A nanobody against a Cornellvirus DUF3850 domain-containing protein

The site on this DUF3850 domain-containing protein, from an unclassified Cornellvirus, posed a problem of mixed chemistry. Nonpolar side chains from a helix and nearby strands lay among acids, lysines and hydroxyl groups, so a binder had to cover a greasy surface while accommodating its polar neighbours.

Target sequence: MQMTRELKIYPEYFYGVVTGVKKAELRRTDDRTFNTGDLLVLHECTDGKYTGQQIAARITDVSDVTQFVGKPMALLSFELCD

Starting nanobody: EVQLVESGGGLVQPGGSLRLSCAASGRTSSIAISGWFRQAPGKGRELVASIFSDSGTTYYPDSVEGRFTISRDNAKRMVYLQMNSLRAEDTAVYYCAAIAVGSSLTSEKYWGQGTQVTVSS

Predicted starting complex, target first:
């Protein structure tokens, strides 16, 4: 069963996702895992407040980048859903 | 694909400073993370600094925090490592590295050839 992950994202990066320019996201993995095929629901959020905008994307690749960050982290590559 | 070329290594006295540069070419807009690693003889490669392309957020291990600063100039496709208060234990080959997201929506890691930094007593 594939999981749905609800994530917050700042407006400038949200715009990049909507336009297709931003195709990956960095997320901590110390309290959760991400798998290829999982659904990301990205909620636009600024100053602790949701703007009401959201977009869904499917994870196409999960790369462990802990080596580059020094803490549990993954680079999530994704493509937009409808 | 991305190519990385380091420069700026050399011999420096303890307490001195040195600035390393990393020139990126190719599909540089696909870079998600840039970083500097180092490898001393007989040791593994260790992270020195990293910076996210999107946010500019940086990460440093305790051994260099407060002494080293990673920065970037996107217009020039350059990543820098400013090294201050250098110590003998900082002697190593320093590598520029990057993680980029390819057209197949998978990530790839890229490494430069390395530049030697020697801190002499």
């Amino acid at each position: 069963m594939q999981m749905t992950r609800e994530l917050k994202i700042y407006p400038e990066y949200f715009y990049g996702v909507v336009t297709g320019v931003k195709k990956a996201e960095l997320r901590r993995t110390d309290d959760r895992t991400f798998n290829t095929g999982d659904l990301l629901v990205l909620h636009e959020c600024t100053d602790g407040k949701y703007t009401g905008q959201q977009i869904a994307a499917r994870i196409t690749d999960v790369s462990d980048v802990t080596q580059f960050v020094g803490k549990p982290m993954a680079l999530l590559s994704f493509e937009l859903c409808d | 694909e991305v190519q990385l070329v380091e420069s700026g290594g050399g011999l420096v006295q303890p307490g001195g400073s040195l600035r390393l540069s990393c020139a990126a070419s190719g599909r540089t807009s696909s870079i998600a993370i840039s970083g500097w690693f180092r490898q001393a003889p007989g040791k593994g490669r260790e992270l020195v600094a990293s910076i996210f392309s999107d946010s500019g957020t940086t990460y440093y291990p305790d051994s260099v925090e407060g002494r080293f600063t990673i920065s970037r100039d996107n217009a020039k496709r350059m990543v820098y490592l400013q090294m201050n208060s250098l110590r003998a234990e900082d002697t190593a080959v320093y590598y520029c590295a990057a993680i980029a997201v390819g057209s197949s929506l998978t990530s790839e890691k890229y490494w430069g050839q390395g530049t030697q930094v020697t801190v002499s007593s």

All structures and changes in binding described here were computed predictions, not measurements. Residues are numbered sequentially along each chain, not by an antibody scheme. Each round changed the parent, meaning the best binder so far.

Round 1. With phenylalanine 52 to arginine in CDR2 and threonine 106 to valine in CDR3, the binder was predicted to rank above the starting design. Phe52 had lain against target Leu26, Val69 and Met73, whereas Arg52 kept only Leu26. Val106 rested on target Asp61 as threonine had, and binder Asp54 lost its salt bridge to target Lys22. These contacts did not explain the gain. Both changes were carried forward.

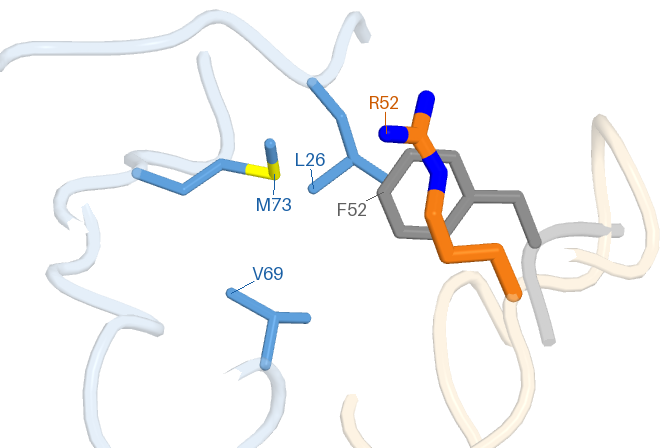
Phenylalanine 52 to arginine, with the old side chain gray, the new one orange, and target Leu26, Val69 and Met73 blue. Here and below, any dashes link polar atoms that lie close in one sampled model; only those that persist from model to model count as bonds in the text.

Round 2. Serine 50 to tyrosine and tyrosine 59 to serine, both in CDR2, had a strongly unfavorable predicted effect on binding. Tyr50 exchanged serine's hydrogen bond to the backbone of target Phe68 for contact with Val69. Ser59 only grazed target Lys71, where the ring had covered Val69 and Gly70. A ring at 50 apparently could not make up for both losses, and the parent stayed.

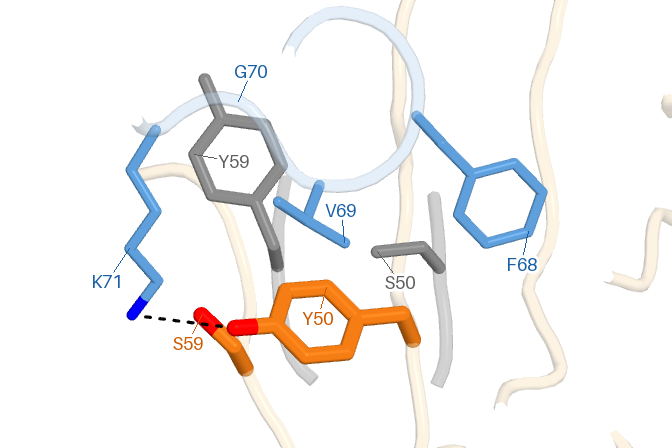
Serine 50 to tyrosine and tyrosine 59 to serine beside target Phe68, Val69, Gly70 and Lys71.

Round 3. The variant with isoleucine 33 to proline, leucine 105 to isoleucine, serine 107 to glycine and lysine 109 to arginine was predicted to bind far less tightly than the parent. It could not be placed reliably and was dropped. In the parent, Ile33 of CDR1 touched target Leu26, Val65 and Phe68, while Ser107 of CDR3 hydrogen-bonded to target Asp61 and Ser63. Proline may have distorted one loop and glycine loosened the other.

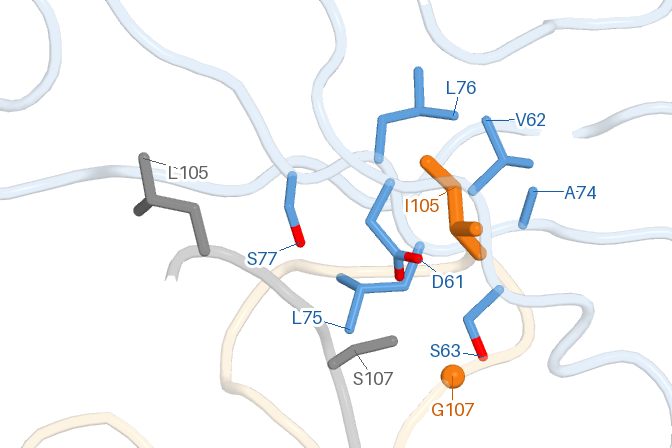
Leucine 105 to isoleucine and serine 107 to glycine, overlaid on the parent's pose near target Asp61, Ser63, Leu75 and Ser77.

Round 4. A variant combining glycine 35 to tyrosine, arginine 52 to methionine, isoleucine 99 to leucine and valine 101 to leucine was expected to bind far less avidly than the parent. No dependable structure emerged, and it was set aside. Binder Gly35 and Ile99 had both bordered target Phe68, so a large ring at 35 might have crowded that spot.

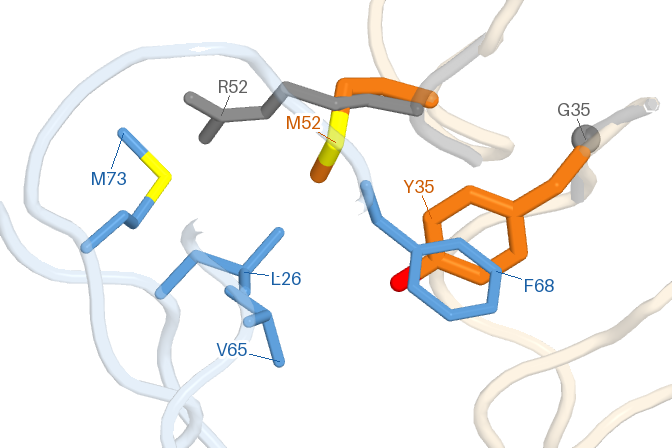
Arginine 52 to methionine and glycine 35 to tyrosine, overlaid on the parent's pose near target Leu26, Val65, Phe68 and Met73.

Round 5. With valine 101 to threonine and lysine 109 to arginine, both in CDR3, the binder was predicted to rank above the parent. Both old side chains had merely brushed the target. Thr101, shaped like valine but bearing a hydroxyl, settled against target Ser77 and hydrogen-bonded to it. Arg109 made hydrogen bonds to target Gln67 and the backbone of Asp64. Either set of polar contacts could have helped, and both changes were kept.

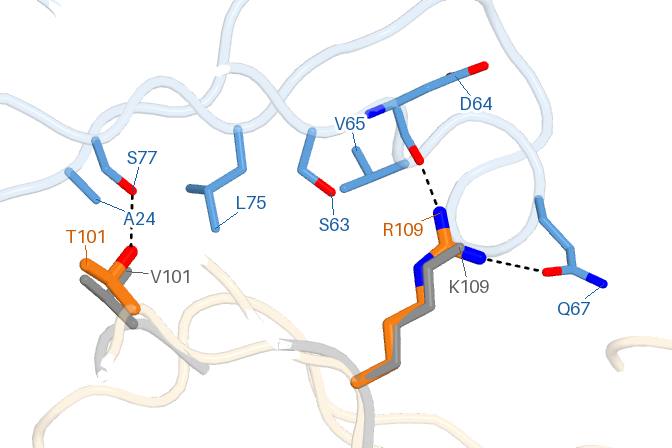
Valine 101 to threonine and lysine 109 to arginine, with target Asp64, Gln67 and Ser77.

Round 6. Threonine 101 to valine and valine 106 to threonine, two reversions, were computed to be unfavorable for binding. Val101 could not hydrogen-bond to target Ser77, while position 106 stayed against target Asp61. The missing hydroxyl was the more visible explanation, although Thr106 may have contributed. The parent was retained.

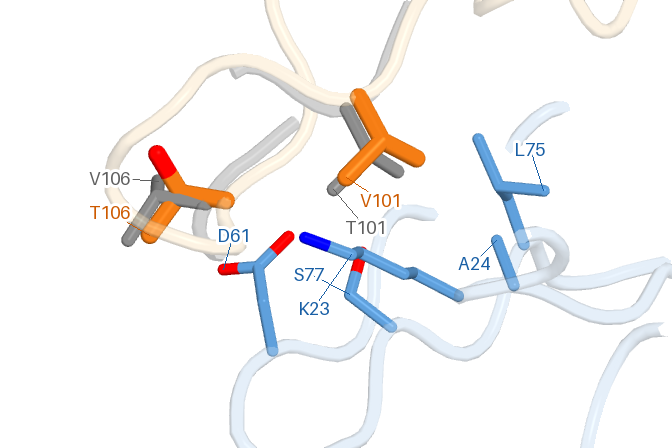
Threonine 101 to valine and valine 106 to threonine near target Ala24, Asp61, Leu75 and Ser77.

Round 7. With serine 55 to glycine and leucine 105 to glutamate, the modelled complex was far less tight than the parent's. Gly55 in CDR2 gained a backbone hydrogen bond to target Tyr13 as binder Asp54 lost one. Leu105 had nestled against target Lys23, Thr60 and Glu79, with a backbone hydrogen bond to Thr60. Glu105 bonded to target Ser77 instead and brought negative charge near Glu79, probably a repulsive pairing. Neither change was kept.

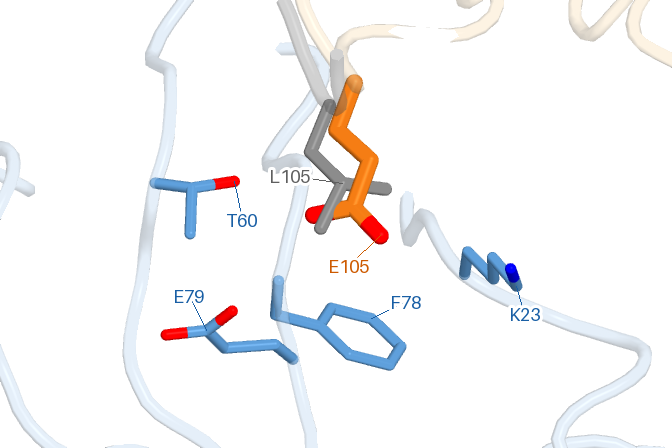
Leucine 105 to glutamate among target Lys23, Thr60, Phe78 and Glu79.

Round 8. The tyrosine 59 to histidine and isoleucine 99 to tryptophan variant was expected to bind far less avidly than the parent. Its position on the target was uncertain, and it was dropped. Ile99 in CDR3 had fitted against target Val65 and Phe68, where tryptophan may have been too bulky.

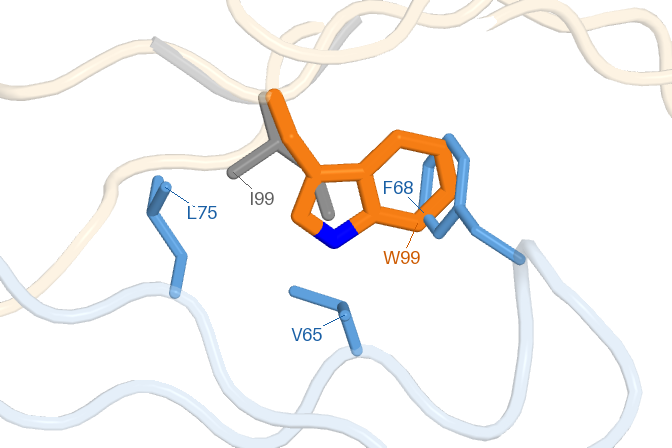
Isoleucine 99 to tryptophan, overlaid on the parent's pose beside target Val65, Phe68 and Leu75.

Round 9. With alanine 32 to glycine and leucine 105 to threonine, the binder was predicted to rank far below the parent. Gly32 in CDR1 lacked the methyl group that had met target Leu75, and neighbouring Ile33 lost target Leu26 and Val65. Thr105 added a hydrogen bond to target Thr60 but no longer lay against Lys23 or Glu79. That bond seemed a poor trade for the lost packing, and the parent stayed.

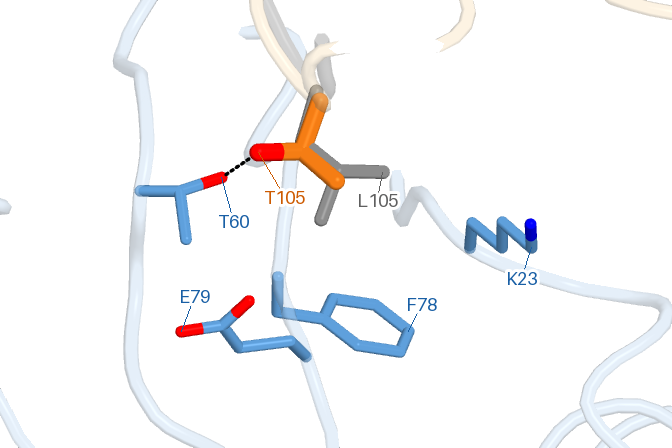
Leucine 105 to threonine beside target Lys23, Thr60 and Glu79.

Round 10. Arginine 52 to isoleucine and serine 107 to alanine had an unfavorable predicted effect on binding. Ile52 touched target Leu26 as arginine had. Ala107 kept the backbone hydrogen bond to target Asp61 but lost the side-chain bonds to Asp61 and Ser63, suggesting that this polar stretch of strand preferred a hydroxyl partner. The changes were discarded.

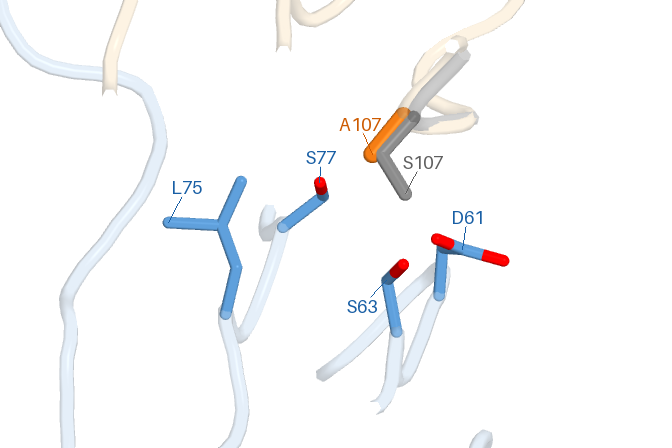
Serine 107 to alanine near target Asp61 and Ser63.

Round 11. The variant with tyrosine 59 to histidine, threonine 101 to valine, valine 106 to leucine and serine 107 to alanine was predicted to bind far less tightly than the parent. His59 and Leu106 preserved their predecessors' contacts. Val101 leaned on target Ala24 and Leu75 instead of bonding to Ser77, and Ala107 again kept only its backbone bond. Removing both CDR3 hydroxyls plausibly contributed to the drop, and the parent stood.

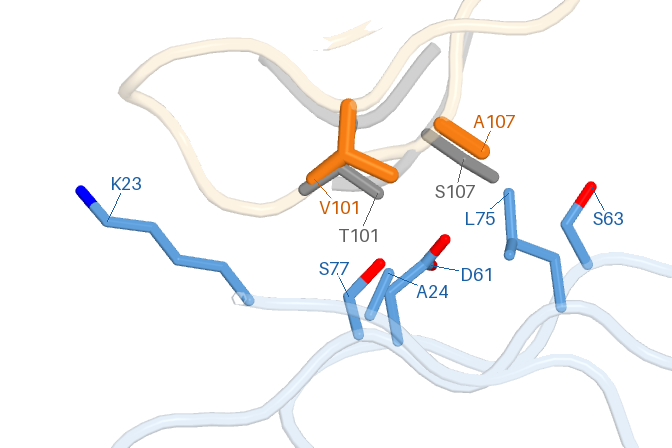
Serine 107 to alanine and threonine 101 to valine, with target Ala24, Asp61, Ser63, Leu75 and Ser77.

Round 12. The serine 34 to methionine and valine 106 to threonine variant was expected to bind less avidly than the parent. Position 34 in CDR1 had no consistent target contact either way, and Thr106 still met target Asp61. Binder Thr101 lost its packing against target Ser77, but the changed residues offered no direct explanation. Neither was kept.

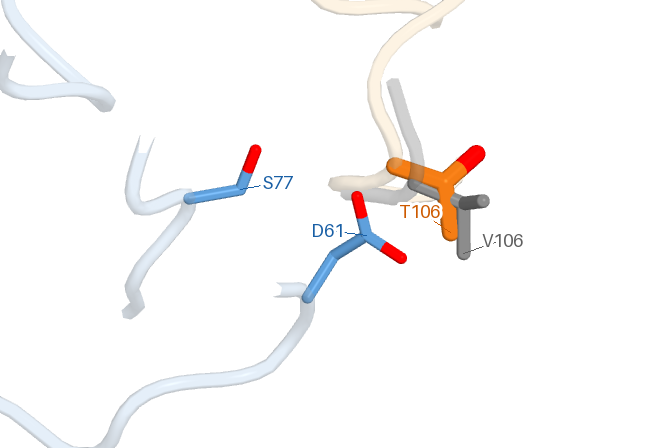
Valine 106 to threonine near target Asp61 and Ser77.

Round 13. With alanine 32 to leucine, tyrosine 59 to phenylalanine, leucine 105 to tyrosine and arginine 109 to serine, the binder was predicted to rank far below the parent. Leu32 and Phe59 kept the same partners, but short Ser109 lost arginine's bonds to target Asp64 and Gln67. Tyr105 left target Thr60 and Glu79 and bonded to Lys23 and Ser77. Binder Thr101 and Ser107 also lost hydrogen bonds, suggesting that CDR3 had shifted. The parent remained.

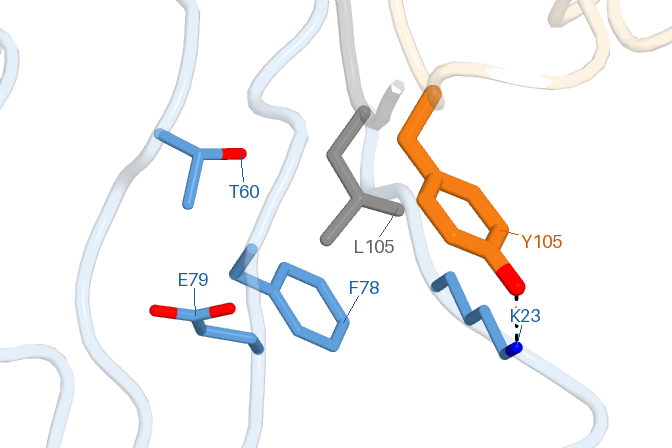
Leucine 105 to tyrosine among target Lys23, Thr60, Phe78 and Glu79.

Round 14. Serine 55 to threonine, tyrosine 59 to leucine, leucine 105 to tyrosine and valine 106 to alanine were together computed to be strongly unfavorable for binding. Leu59 lost target Gly70, and Ala106 only skimmed target Asp61 and Ser77. Tyr105 lay on target Thr60 and Glu79 without leucine's backbone bond or its contact with Lys23. Binder Thr101 again parted from target Ser77, perhaps displaced by the ring. The variant was dropped.

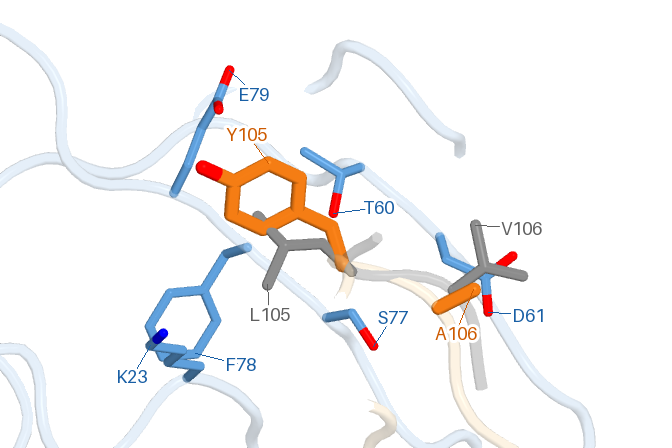
Leucine 105 to tyrosine and valine 106 to alanine near target Lys23, Thr60, Asp61, Ser77 and Glu79.

Round 15. With serine 50 to aspartate and alanine 98 to methionine, the complex was predicted to be far less tight than the parent's, and no reliable arrangement was found. Aspartate could not ordinarily donate a hydrogen bond to the backbone of target Phe68, and its charge may have been costly to bury there. Ala98 in CDR3 had no lasting target contact, but methionine might have disturbed the loop. The parent stayed.

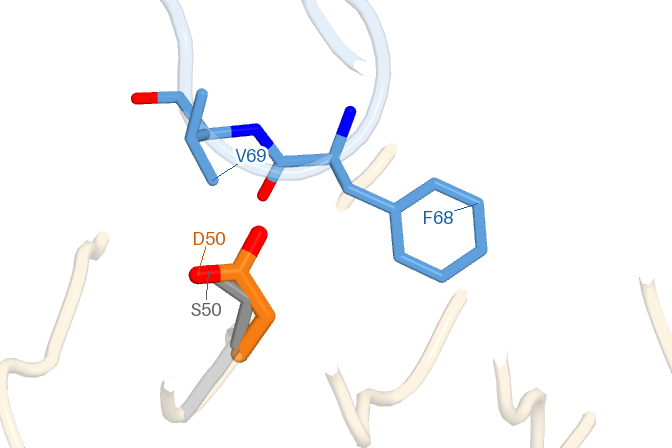
Serine 50 to aspartate, overlaid on the parent's pose beside target Phe68 and Val69.

Round 16. The threonine 101 to alanine and arginine 109 to isoleucine variant was expected to bind far less avidly than the parent. Neither new side chain could form hydrogen bonds, and those to target Ser77, Asp64 and Gln67 gave way to glancing contacts. This supported the value of polar groups at these positions without separating their roles. Both changes were discarded.

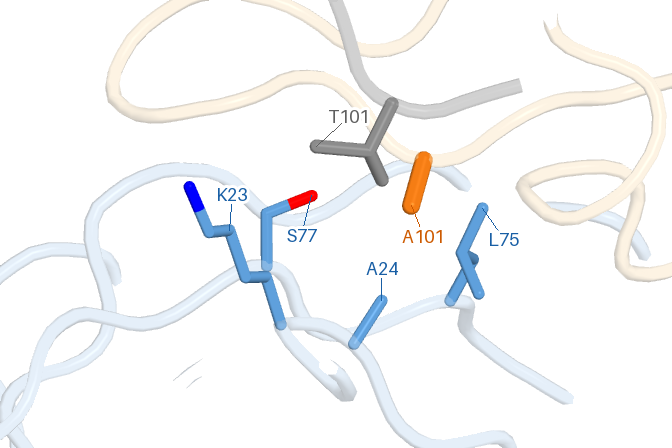
Threonine 101 to alanine near target Lys23, Ala24, Leu75 and Ser77.

Round 17. With aspartate 54 to glutamate, alanine 98 to serine, serine 104 to threonine and glutamate 108 to arginine, the binder was predicted to rank above the parent. The longer Glu54 in CDR2 gave up a backbone bond to target Tyr13 but still lay against it and formed a salt bridge with Lys22, despite nearby Glu25. The CDR3 changes made no persistent target contact. The bridge may have helped, though Asp54 had also formed it in lower-ranked variants, so indirect effects remained possible. All four changes were carried forward.

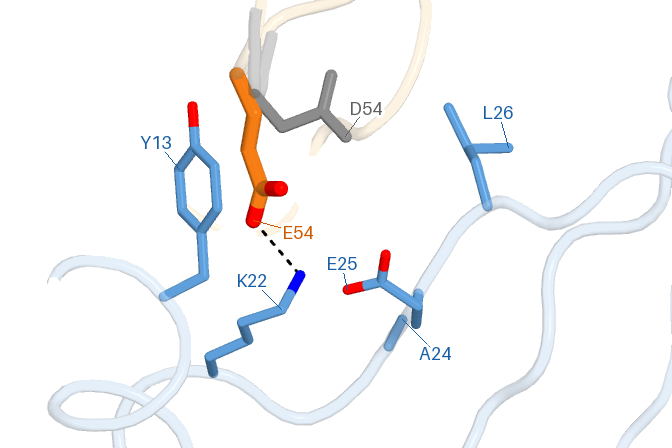
Aspartate 54 to glutamate beside target Tyr13, Lys22 and Glu25.

Round 18. Glutamate 54 to tyrosine and leucine 105 to asparagine had a strongly unfavorable predicted effect on binding. Tyr54 still touched target Tyr13 and Lys22 but could not form the salt bridge. Asn105 held on to target Thr60 while losing Lys23 and Glu79. Either loss could have mattered, and the parent was retained.

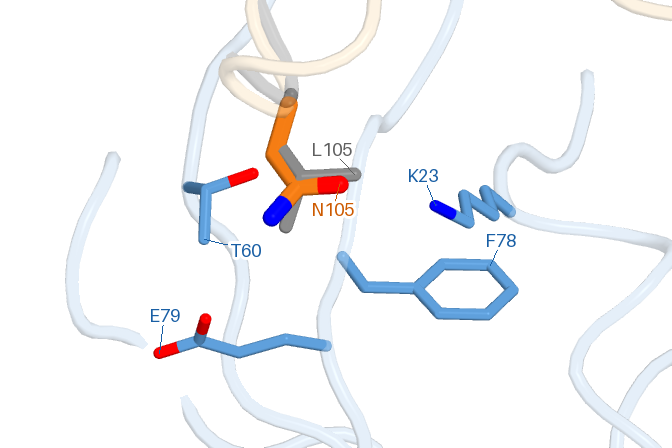
Leucine 105 to asparagine among target Lys23, Thr60, Phe78 and Glu79.

The best design came from round 17 and was predicted to rank far above the start. It combined Arg52 and Val106 from round 1, Thr101 and Arg109 from round 5, and Glu54, Ser98, Thr104 and Arg108.

Final sequence: EVQLVESGGGLVQPGGSLRLSCAASGRTSSIAISGWFRQAPGKGRELVASIRSESGTTYYPDSVEGRFTISRDNAKRMVYLQMNSLRAEDTAVYYCASIATGSTLVSRRYWGQGTQVTVSS

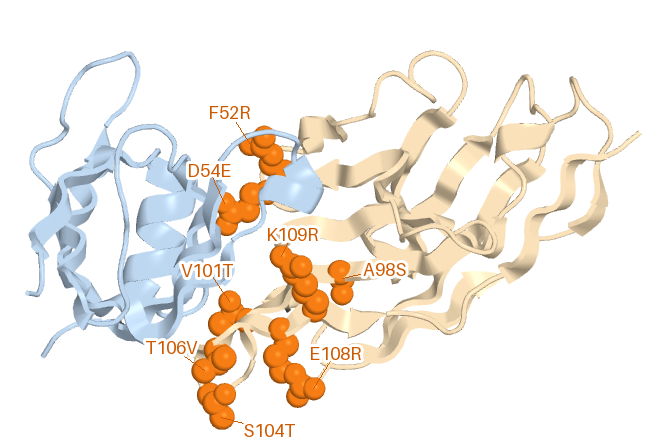
The final complex, with the target pale blue, the binder pale orange and side chains differing from the start as orange spheres.

Overall, the predictions favored a closely fitted nonpolar centre bordered by hydrogen bonds, although no round tested a change alone. Binder Ile33, Phe37, Leu47, Ala97 and Ile99 surrounded target Phe68, and small, neutral Ser50 bonded to its backbone. Binder Ala32 met target Leu75, while the ring of Tyr59 covered target Val69 and Gly70.

In CDR3, they favored leucine at 105 against target Lys23, Thr60 and Glu79, where the carbon portions of polar side chains apparently offered a nonpolar seat. They also favored valine at 106, small hydroxyl-bearing residues at 101 and 107 for target Ser77 and Asp61, and arginine's reach from 109 to the backbone of target Asp64. In CDR2, the preferred design placed glutamate at 54 opposite target Lys22 and, for less evident reasons, arginine at 52.

The predictions disfavored every variant that replaced Leu105, removed the hydroxyl at 101 or 107, or shortened Arg109. Combinations with proline at 33, a large ring at 35, 50 or 99, or an acid at 50 also fared poorly.